User: How does this starting design, a 92-residue minibinder, sit on HsaB, the reductase subunit of a flavin-dependent monooxygenase from Alphaproteobacteria?

Target: MLDNVPFDPRALRNAFGRFASGITVVSLTDDQDRPTGVTVSSFSSLSLDPPLCLFSLGKTQASRKWIESGAGFNVNILGHGQSAAAWQFAKPLEDKFEGLDWFPGRNGLPVIAGALCHFECTKWNLYDGGDHVIVVGHIEHFIEGDGDPLVFYRGKMATVAE

Starting binder: RRRRRRRRSRRRRRRSSGRSRRLERRFIRVLRRMLGSDDEEFRENIREFIEFLEGAEDVEEFIEEGWDFLDFMSPANSEEVHELEEILRELQ

Co-folded model of the target and the binder:
């Protein structure tokens, strides 16, 4: 039932897709300390002082519970050669890190090797966003890498020229 | 390091109805239409997702896995994504 949606959801979704974004993987551990993560295209900077970032997750997404119940998470900005990782963390795999190079960050949570940048976060706050939850992270540590970004535009993965 | 985990952990629940099974099959059929893409990486990932859905133990697991996939796809696609969303809402 979509009684509360005044627009054609297909048209609105297509309009949102006109805004190109990067792609991130939010990585953390589950309630058994196993590495897990979720692909997110809604990442944004928020504040320099305090140092904050944000992203949103659908309220029906399976991975939301680890973000809501955990103390922290890492955000990994993907490079253009990492489309396989973007797919891997969007699927309901039992071992989402199989075949991937990763290492623990300073916070002990997974970092995806080769990312353009990663942010190690504690949870600052959660806000209601309709059918999504807005997750705000306080950045405790970050490391920059090299390369061009993986770009998400109208459902396709690409990179920038130059 | 997780190469030993070949079996899915299972929480045993009965599938709820013949209607649910029909909607699940319809969902998978829409996914199979997406295999017409000329993007090989896209096709491979859709096939893998179909495999996971076909192994889902109950309707709650199917719905959960379906929404995870659609959230990744939601800014992008077309009639197929809309159809998939409608089917998931009917399953709920």
């Amino acid at each position: 039932m979509l009684d509360n949606v005044p627009f054609d959801p297909r048209a609105l979704r297509n309009a949102f897709g006109r805004f190109a974004s990067g792609i991130t993987v939010v990585s953390l551990t589950d309630d058994q300390d196993r590495p897990t993560g979720v692909t997110v295209s809604s990442f944004s900077s928020l504040s320099l002082d305090p140092p904050l970032c944000l992203f949103s997750l659908g309220k029906t997404q399976a991975s939301r519970k680890w973000i809501e119940s955990g103390a922290g998470f890492n955000v990994n900005i993907l490079g253009h050669g990492q489309s396989a990782a973007a797919w891997q963390f969007a699927k309901p795999l039992e071992d989402k890190f199989e075949g991937l190079d990763w290492f623990p960050g300073r916070n002990g949570l997974p970092v995806i090797a080769g990312a353009l940048c990663h942010f190690e976060c504690t949870k600052w706050n959660l806000y209601d966003g309709g059918d999504h939850v807005i997750v705000v992270g306080h950045i405790e540590h970050f490391i920059e890498g090299d390369g061009d970004p993986l770009v998400f535009y109208r459902g396709k993965m690409a990179t920038v020229a130059e | 390091r997780r190469r030993r985990r070949r079996r899915r952990s299972r929480r045993r629940r009965r599938r709820s109805s013949g209607r649910s099974r029909r909607l699940e099959r319809r969902f998978i059929r829409v996914l199979r239409r997406m295999l017409g893409s000329d993007d090989e990486e896209f096709r491979e990932n859709i096939r893998e997702f179909i495999e996971f859905l076909e192994g889902a133990e109950d309707v709650e697991e199917f719905i959960e896995e379906g929404w995870d996939f659609l959230d990744f796809m939601s800014p992008a696609n077309s009639e197929e994504v809309h159809e998939l969303e409608e089917i998931l809402r009917e399953l709920q």

Model: Binder helix 2 lies along target W87, K91, P92 and L93, and helix 3 meets target T60, Q61 and A62. The following loop sets binder F72 against target T39, W87, A90 and M157, while helix 4 faces target R10 and R13. All structures and binding outcomes here are computed, not measured. Each round changes the template, the best design so far.

User: Binder E48 forms a salt bridge with target K91, F69 grazes target W87 and A90, and R89 has no steady contact. Does E48P+F69Y+R89K help or harm binding?

Model: It harms predicted binding, so the template stays. No reliable pose emerges. Proline removes the charge and may distort helix 2, though the three changes cannot be separated.

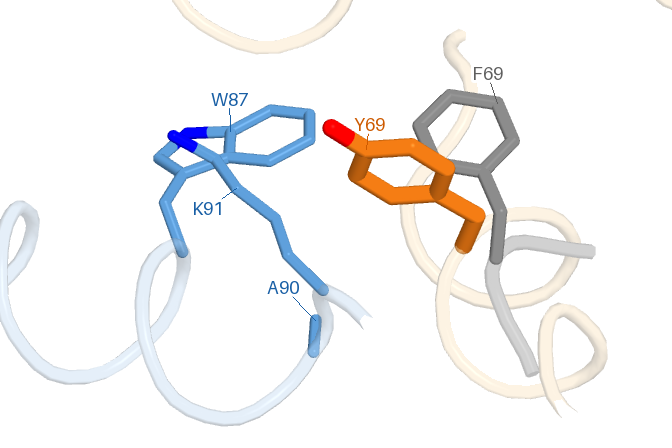
F69Y beside target W87, A90 and K91, with the old side chain gray, the new one orange and target residues blue. Here and below, any dashes link polar atoms that lie close in one sampled model; the text counts only contacts that most of the models share.

User: Binder N45 rests on target W87 and hydrogen-bonds to K91, and F72 sits in its largely hydrophobic patch. Would N45D+F72M be a gain or a loss?

Model: A large predicted loss, with the binder's placement uncertain. Burying a charge and giving up an aromatic ring are both plausible costs.

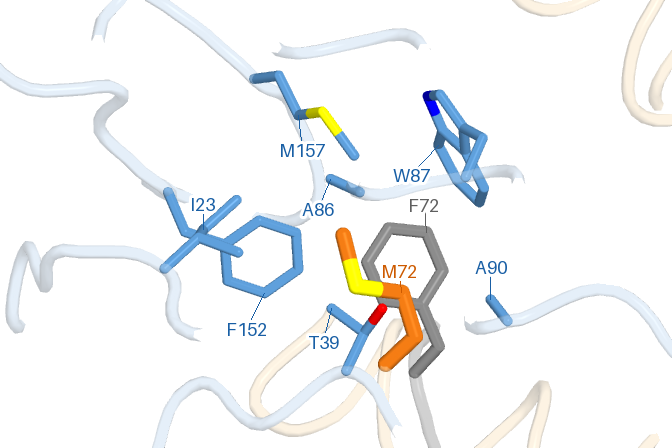
F72M among target T39, W87, A90, F152 and M157.

User: In binder helix 3, D68 touches target Q61 and A62, bonding to the latter's backbone, while D71 touches Q61 and bonds to H132. Characterise the effect of D68E+D71S.

Model: Very favourable in the prediction, and this becomes the template. E68 hydrogen-bonds to the target's A62 and S63 backbone and S63 side chain, and forms a salt bridge with K96. S71 bonds to target Q61. Glutamate's extra reach probably suits this polar site, although serine may share the credit.

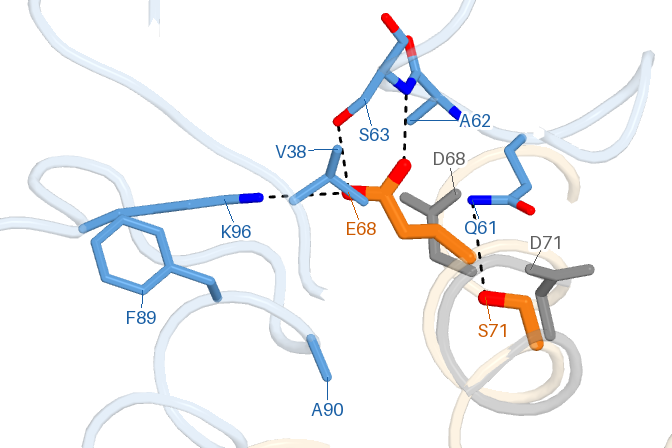
D68E+D71S with target V38, Q61, A62, S63 and K96.

User: Binder E41, in helix 2, bonds to target S83 and leans on W87; F72 now also reaches target A86 and F152. Will the target be bound less tightly after E41S+F72L?

Model: Yes, far less tightly in the model. S41 loses the bond and only brushes target W87. L72 keeps target W87, A90 and M157 but lets go of T39, A86 and F152. Both replacements seem too small.

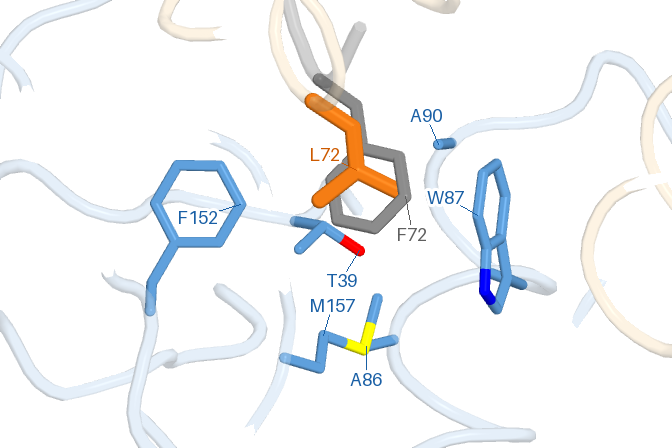
F72L with target T39, A86, W87, A90, F152 and M157.

User: Binder W67, in helix 3, lies against target T60, while R4 and G36 make no lasting contact. Does the binder attach better after R4K+G36R+W67F?

Model: No, it is expected to attach about as before, and the template is unchanged. F67 touches target T60 and Q61, while K4 and R36 remain unengaged. A smaller aromatic ring appears adequate there.

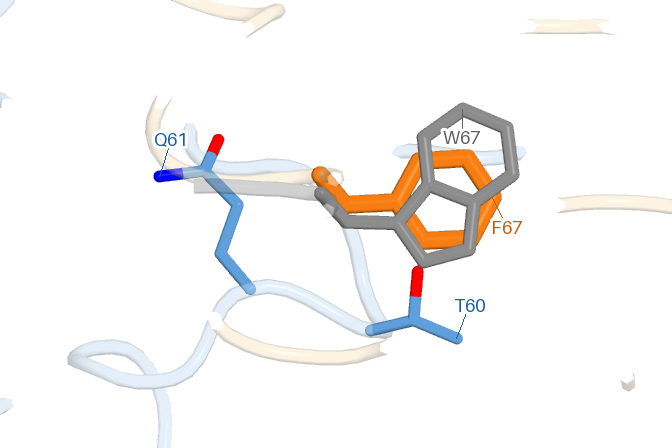
W67F next to target T60 and Q61.

User: Binder R7, in the opening loop, is near the like-charged target R34, and N45 touches target W87 and bonds to K91. How does R7Y+N45D compare with the template in affinity?

Model: Its computed affinity falls far short. Y7 skims target P92 and E94. D45 gains a salt bridge with target K91 but leaves W87, and binder E41 loses target S83 and W87. The new charge pair may not repay the loosened packing.

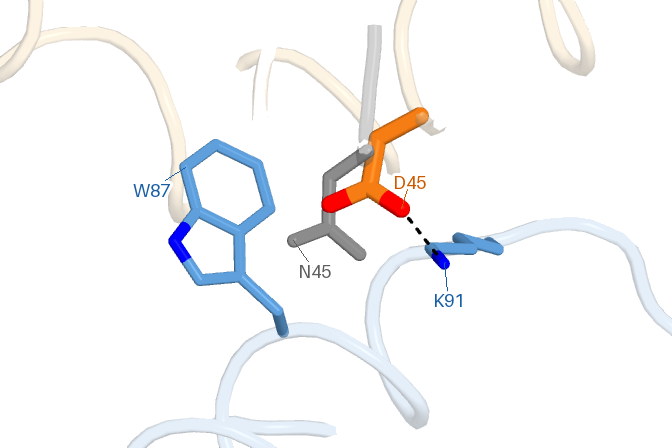
N45D beside target W87 and K91.

User: With those same R7 and N45 contacts, and binder loop residue S74 bonding through its backbone to target R13, does R7E+N45E+S74Q help or harm?

Model: It harms predicted binding greatly. E45 keeps target W87 and pairs with K91, but E7 lands near the like-charged target E94, and Q74 loses the backbone bond. Either could contribute; again, a salt bridge at position 45 does not rescue the design.

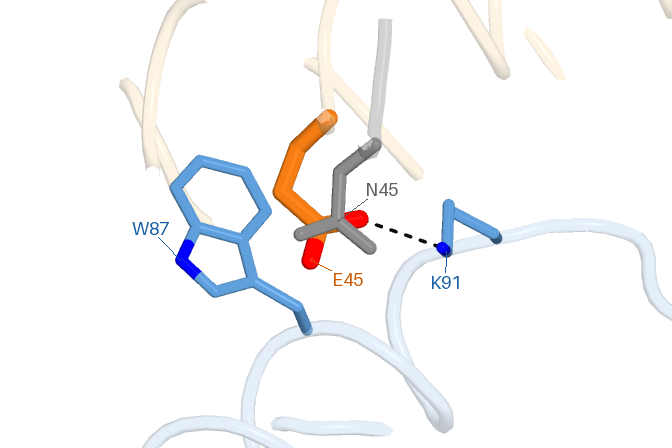
N45E beside target W87 and K91.

User: Binder E48 pairs with target K91 and touches L93; E64 bonds to target A62 and pairs with K65; loop residue P75 touches target F152. Is E48K+E64F+P75F a gain or a loss?

Model: A heavy computed loss, without a dependable pose. Removing two acids that face target lysines, and turning one positive, is a likely cause.

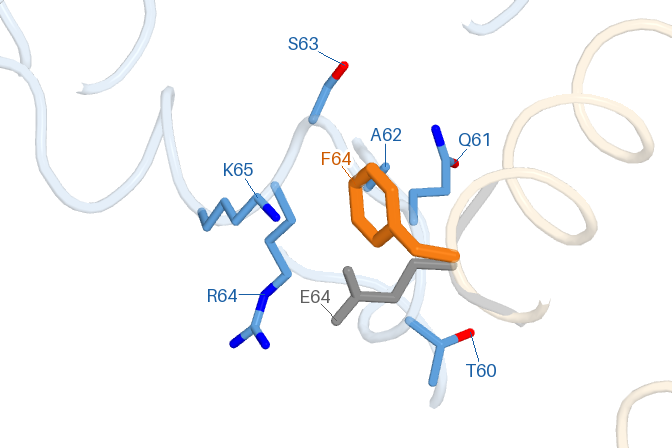
E64F laid onto the earlier design's pose, near target Q61, A62, S63 and K65.

User: Binder E65 touches target A62 and P92, and F72 fills its patch. A76 grazes target R154 and G155, and Q92 grazes T60. What is the effect of E65G+F72Y+A76N+Q92E?

Model: Strongly unfavourable, as modelled, and no trustworthy arrangement is found. Glycine may weaken helix 3, and tyrosine's hydroxyl may fit the patch poorly, but neither is tested alone.

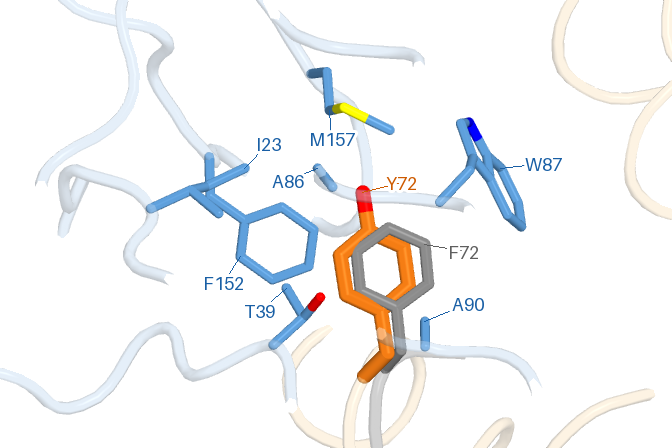
F72Y among target T39, W87, A90, F152 and M157.

User: Binder N45 spans target W87 and K91, while loop residue S78 has no regular partner. Is the target held less tightly after N45Q+S78Y?

Model: Yes, much less tightly by prediction, with the pose unresolved. Glutamine is neutral, so charge cannot explain every setback involving position 45. Asparagine's exact fit may matter, though each replacement has come with other changes.

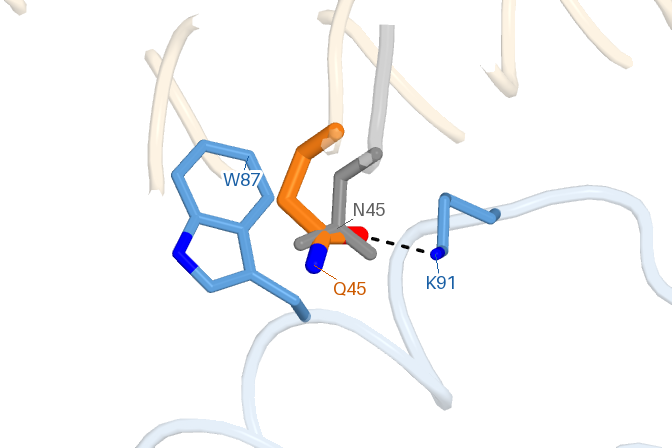
N45Q beside target W87 and K91.

User: Binder F42, in helix 2, rests on target W87, and H82, in helix 4, touches and hydrogen-bonds to target R10. Does F42D+H82L attach better?

Model: No, it is predicted to attach far less well. D42 abandons target W87 for a salt bridge with K156, and binder M73 also leaves W87. L82 touches target R10 but cannot bond to it. Uncovering the tryptophan and losing that bond probably both cost something.

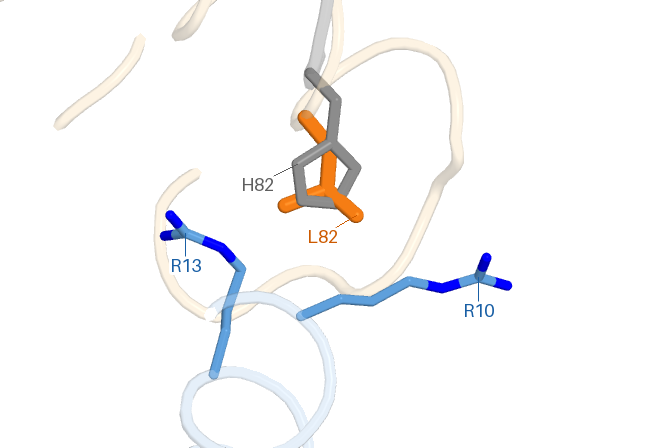
H82L with target R10 and R13.

User: Binder F42 touches target W87, E65 touches A62 and P92, P75 touches F152, and G55 has no stable contact. How does F42L+G55D+E65D+P75F compare?

Model: It outperforms the template in predicted affinity and replaces it. L42 keeps target W87, D65 keeps P92, and D55 stays unengaged. F75 settles on target F16, while binder R5 picks up target Q88 and L93. The aromatic pairing may help, but credit is shared, and P75F also featured in round 8's loss.

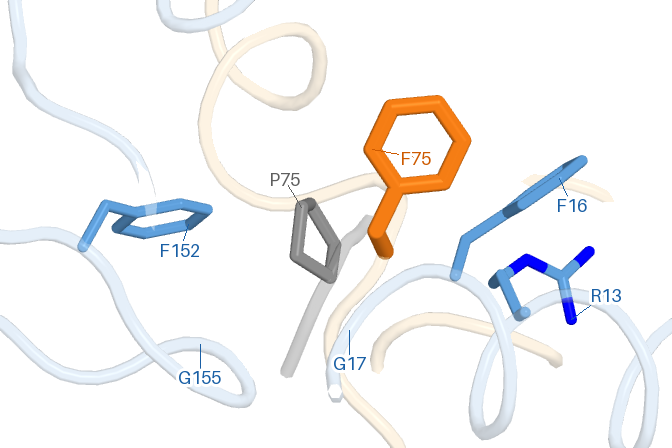
P75F near target R13, F16, G17 and F152.

User: Binder S71 now only brushes target T39 and Q61, and A76 lightly meets target R13, N14, R154 and G155. Does S71D+A76N help or harm?

Model: It harms modelled binding, so the template holds. D71 bonds to target Q61 and N76 remains marginal, while binder E64 and W67 lose their bonds to target A62 and T60. Together with round 3, this suggests that serine suits position 71 better than aspartate.

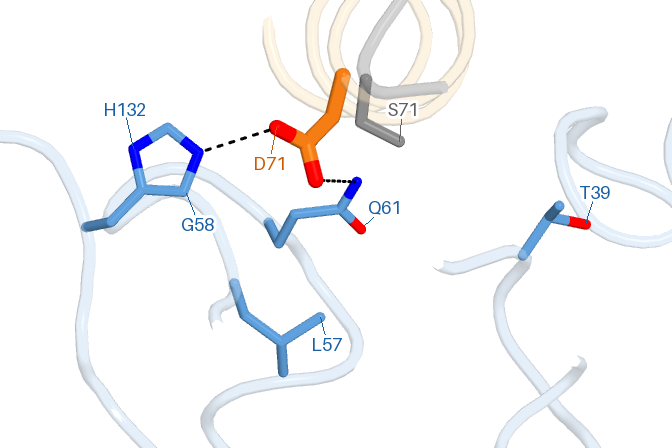
S71D with target T39, L57, Q61 and H132.

User: Binder loop residue R8 pairs with target D30, touches E94 and bonds to P92's backbone. E41 holds target S83 and W87, F69 touches W87, A90 and K91, and S71 grazes T39 and Q61. Gain or loss for R8P+E41T+F69R+S71A?

Model: A large predicted loss, leaving no convincing pose. Proline cannot donate a backbone hydrogen bond, and R69 would put positive charge beside target K91. Either might be responsible, as might the other changes.

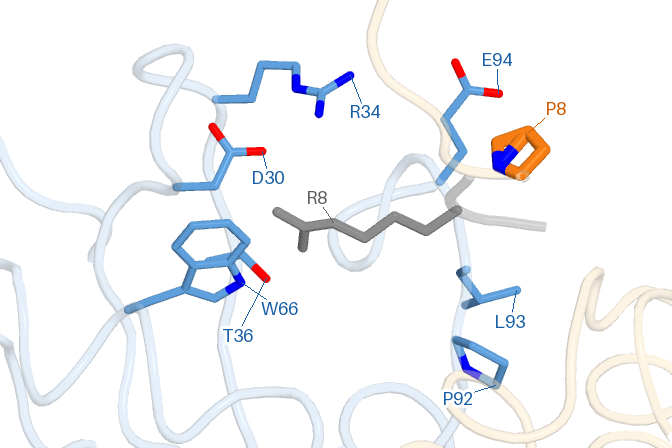
R8P laid onto the earlier design's pose, near target D30, R34, P92 and E94.

User: Binder R8 has those same partners, D65 touches target P92, F72's patch now includes target I23, and E79 pairs with target R10. Characterise R8V+D65M+F72V+E79D.

Model: Computed binding suffers badly. M65 and D79 keep their partners, but V8 disengages, binder R5 loses its contacts, and V72 reaches only target W87 and A90. Like leucine, valine probably underfills the patch.

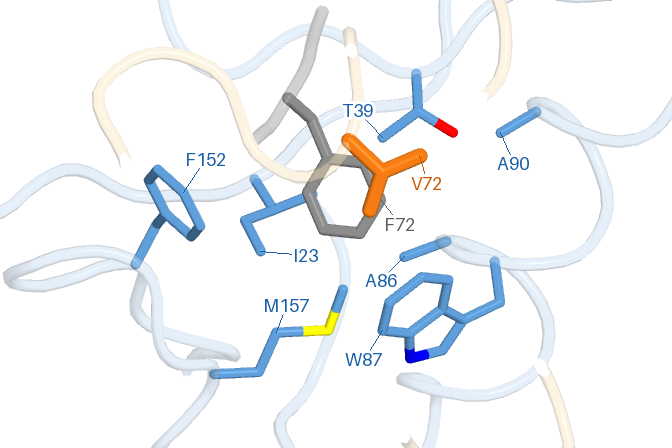
F72V among target I23, T39, W87, A90, F152 and M157.

User: Binder R4 has no steady partner, R8 engages target D30, P92 and E94, and loop residue N77 touches target N14. Is binding less tight after R4K+R8Y+N77P?

Model: No, it is predicted to be tighter, making this the template. The pose shifts: K4 forms a backbone bond with target E94, Y8 rests on W66, and P77 touches N14 and R154. Binder R3 takes over R5's contacts. R4K showed no benefit in round 5's combination, so the aromatic contact or a stiffer loop at proline may matter more.

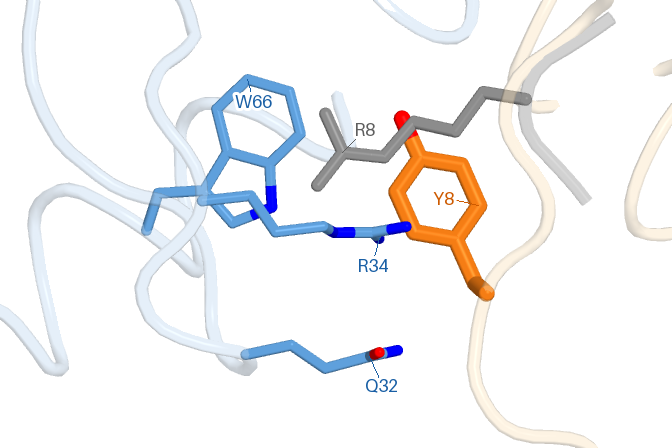
R8Y with the old binder laid onto the new pose, near target Q32, R34 and W66.

User: Which design comes out best overall, and what does this target want?

Model: The round 16 design, which carries the changes from rounds 3, 12 and 16. Its predicted binding is far better than the start's, and its interface is modelled with confidence.

Final binder: RRRKRRRYSRRRRRRSSGRSRRLERRFIRVLRRMLGSDDEELRENIREFIEFLEDAEDVEEFIEDGWEFLSFMSFAPSEEVHELEEILRELQ

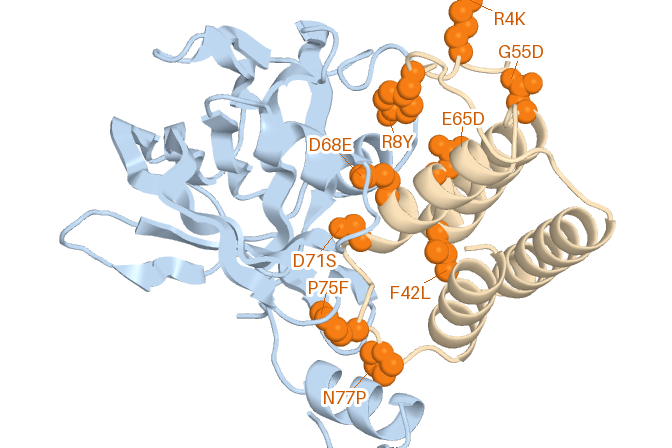
The whole final complex, with the target pale blue, the binder pale orange and side chains that differ from the start as orange spheres.

The predictions favor hydrophobic cover over target W87, A90 and P92, supplied by binder F72, F69, F49, F52 and leucine or phenylalanine at 42. Every variant replacing F72 or N45 fares far worse, though always alongside other changes.

Around that core, they favor precisely placed polar groups: binder E41 at target S83, N45 and E48 at K91, E68 reaching the A62 and S63 backbone, and a small S71 by Q61. Binder E79, H82 and E85 complement target R10 and R13. At the edges, binder F75 on target F16 and Y8 on W66 accompany predicted gains, and position 67 accepts either aromatic tried.

The predictions argue against shrinking F72, trading W87 packing for a salt bridge, putting proline in helix 2, and removing the acids that face target lysines.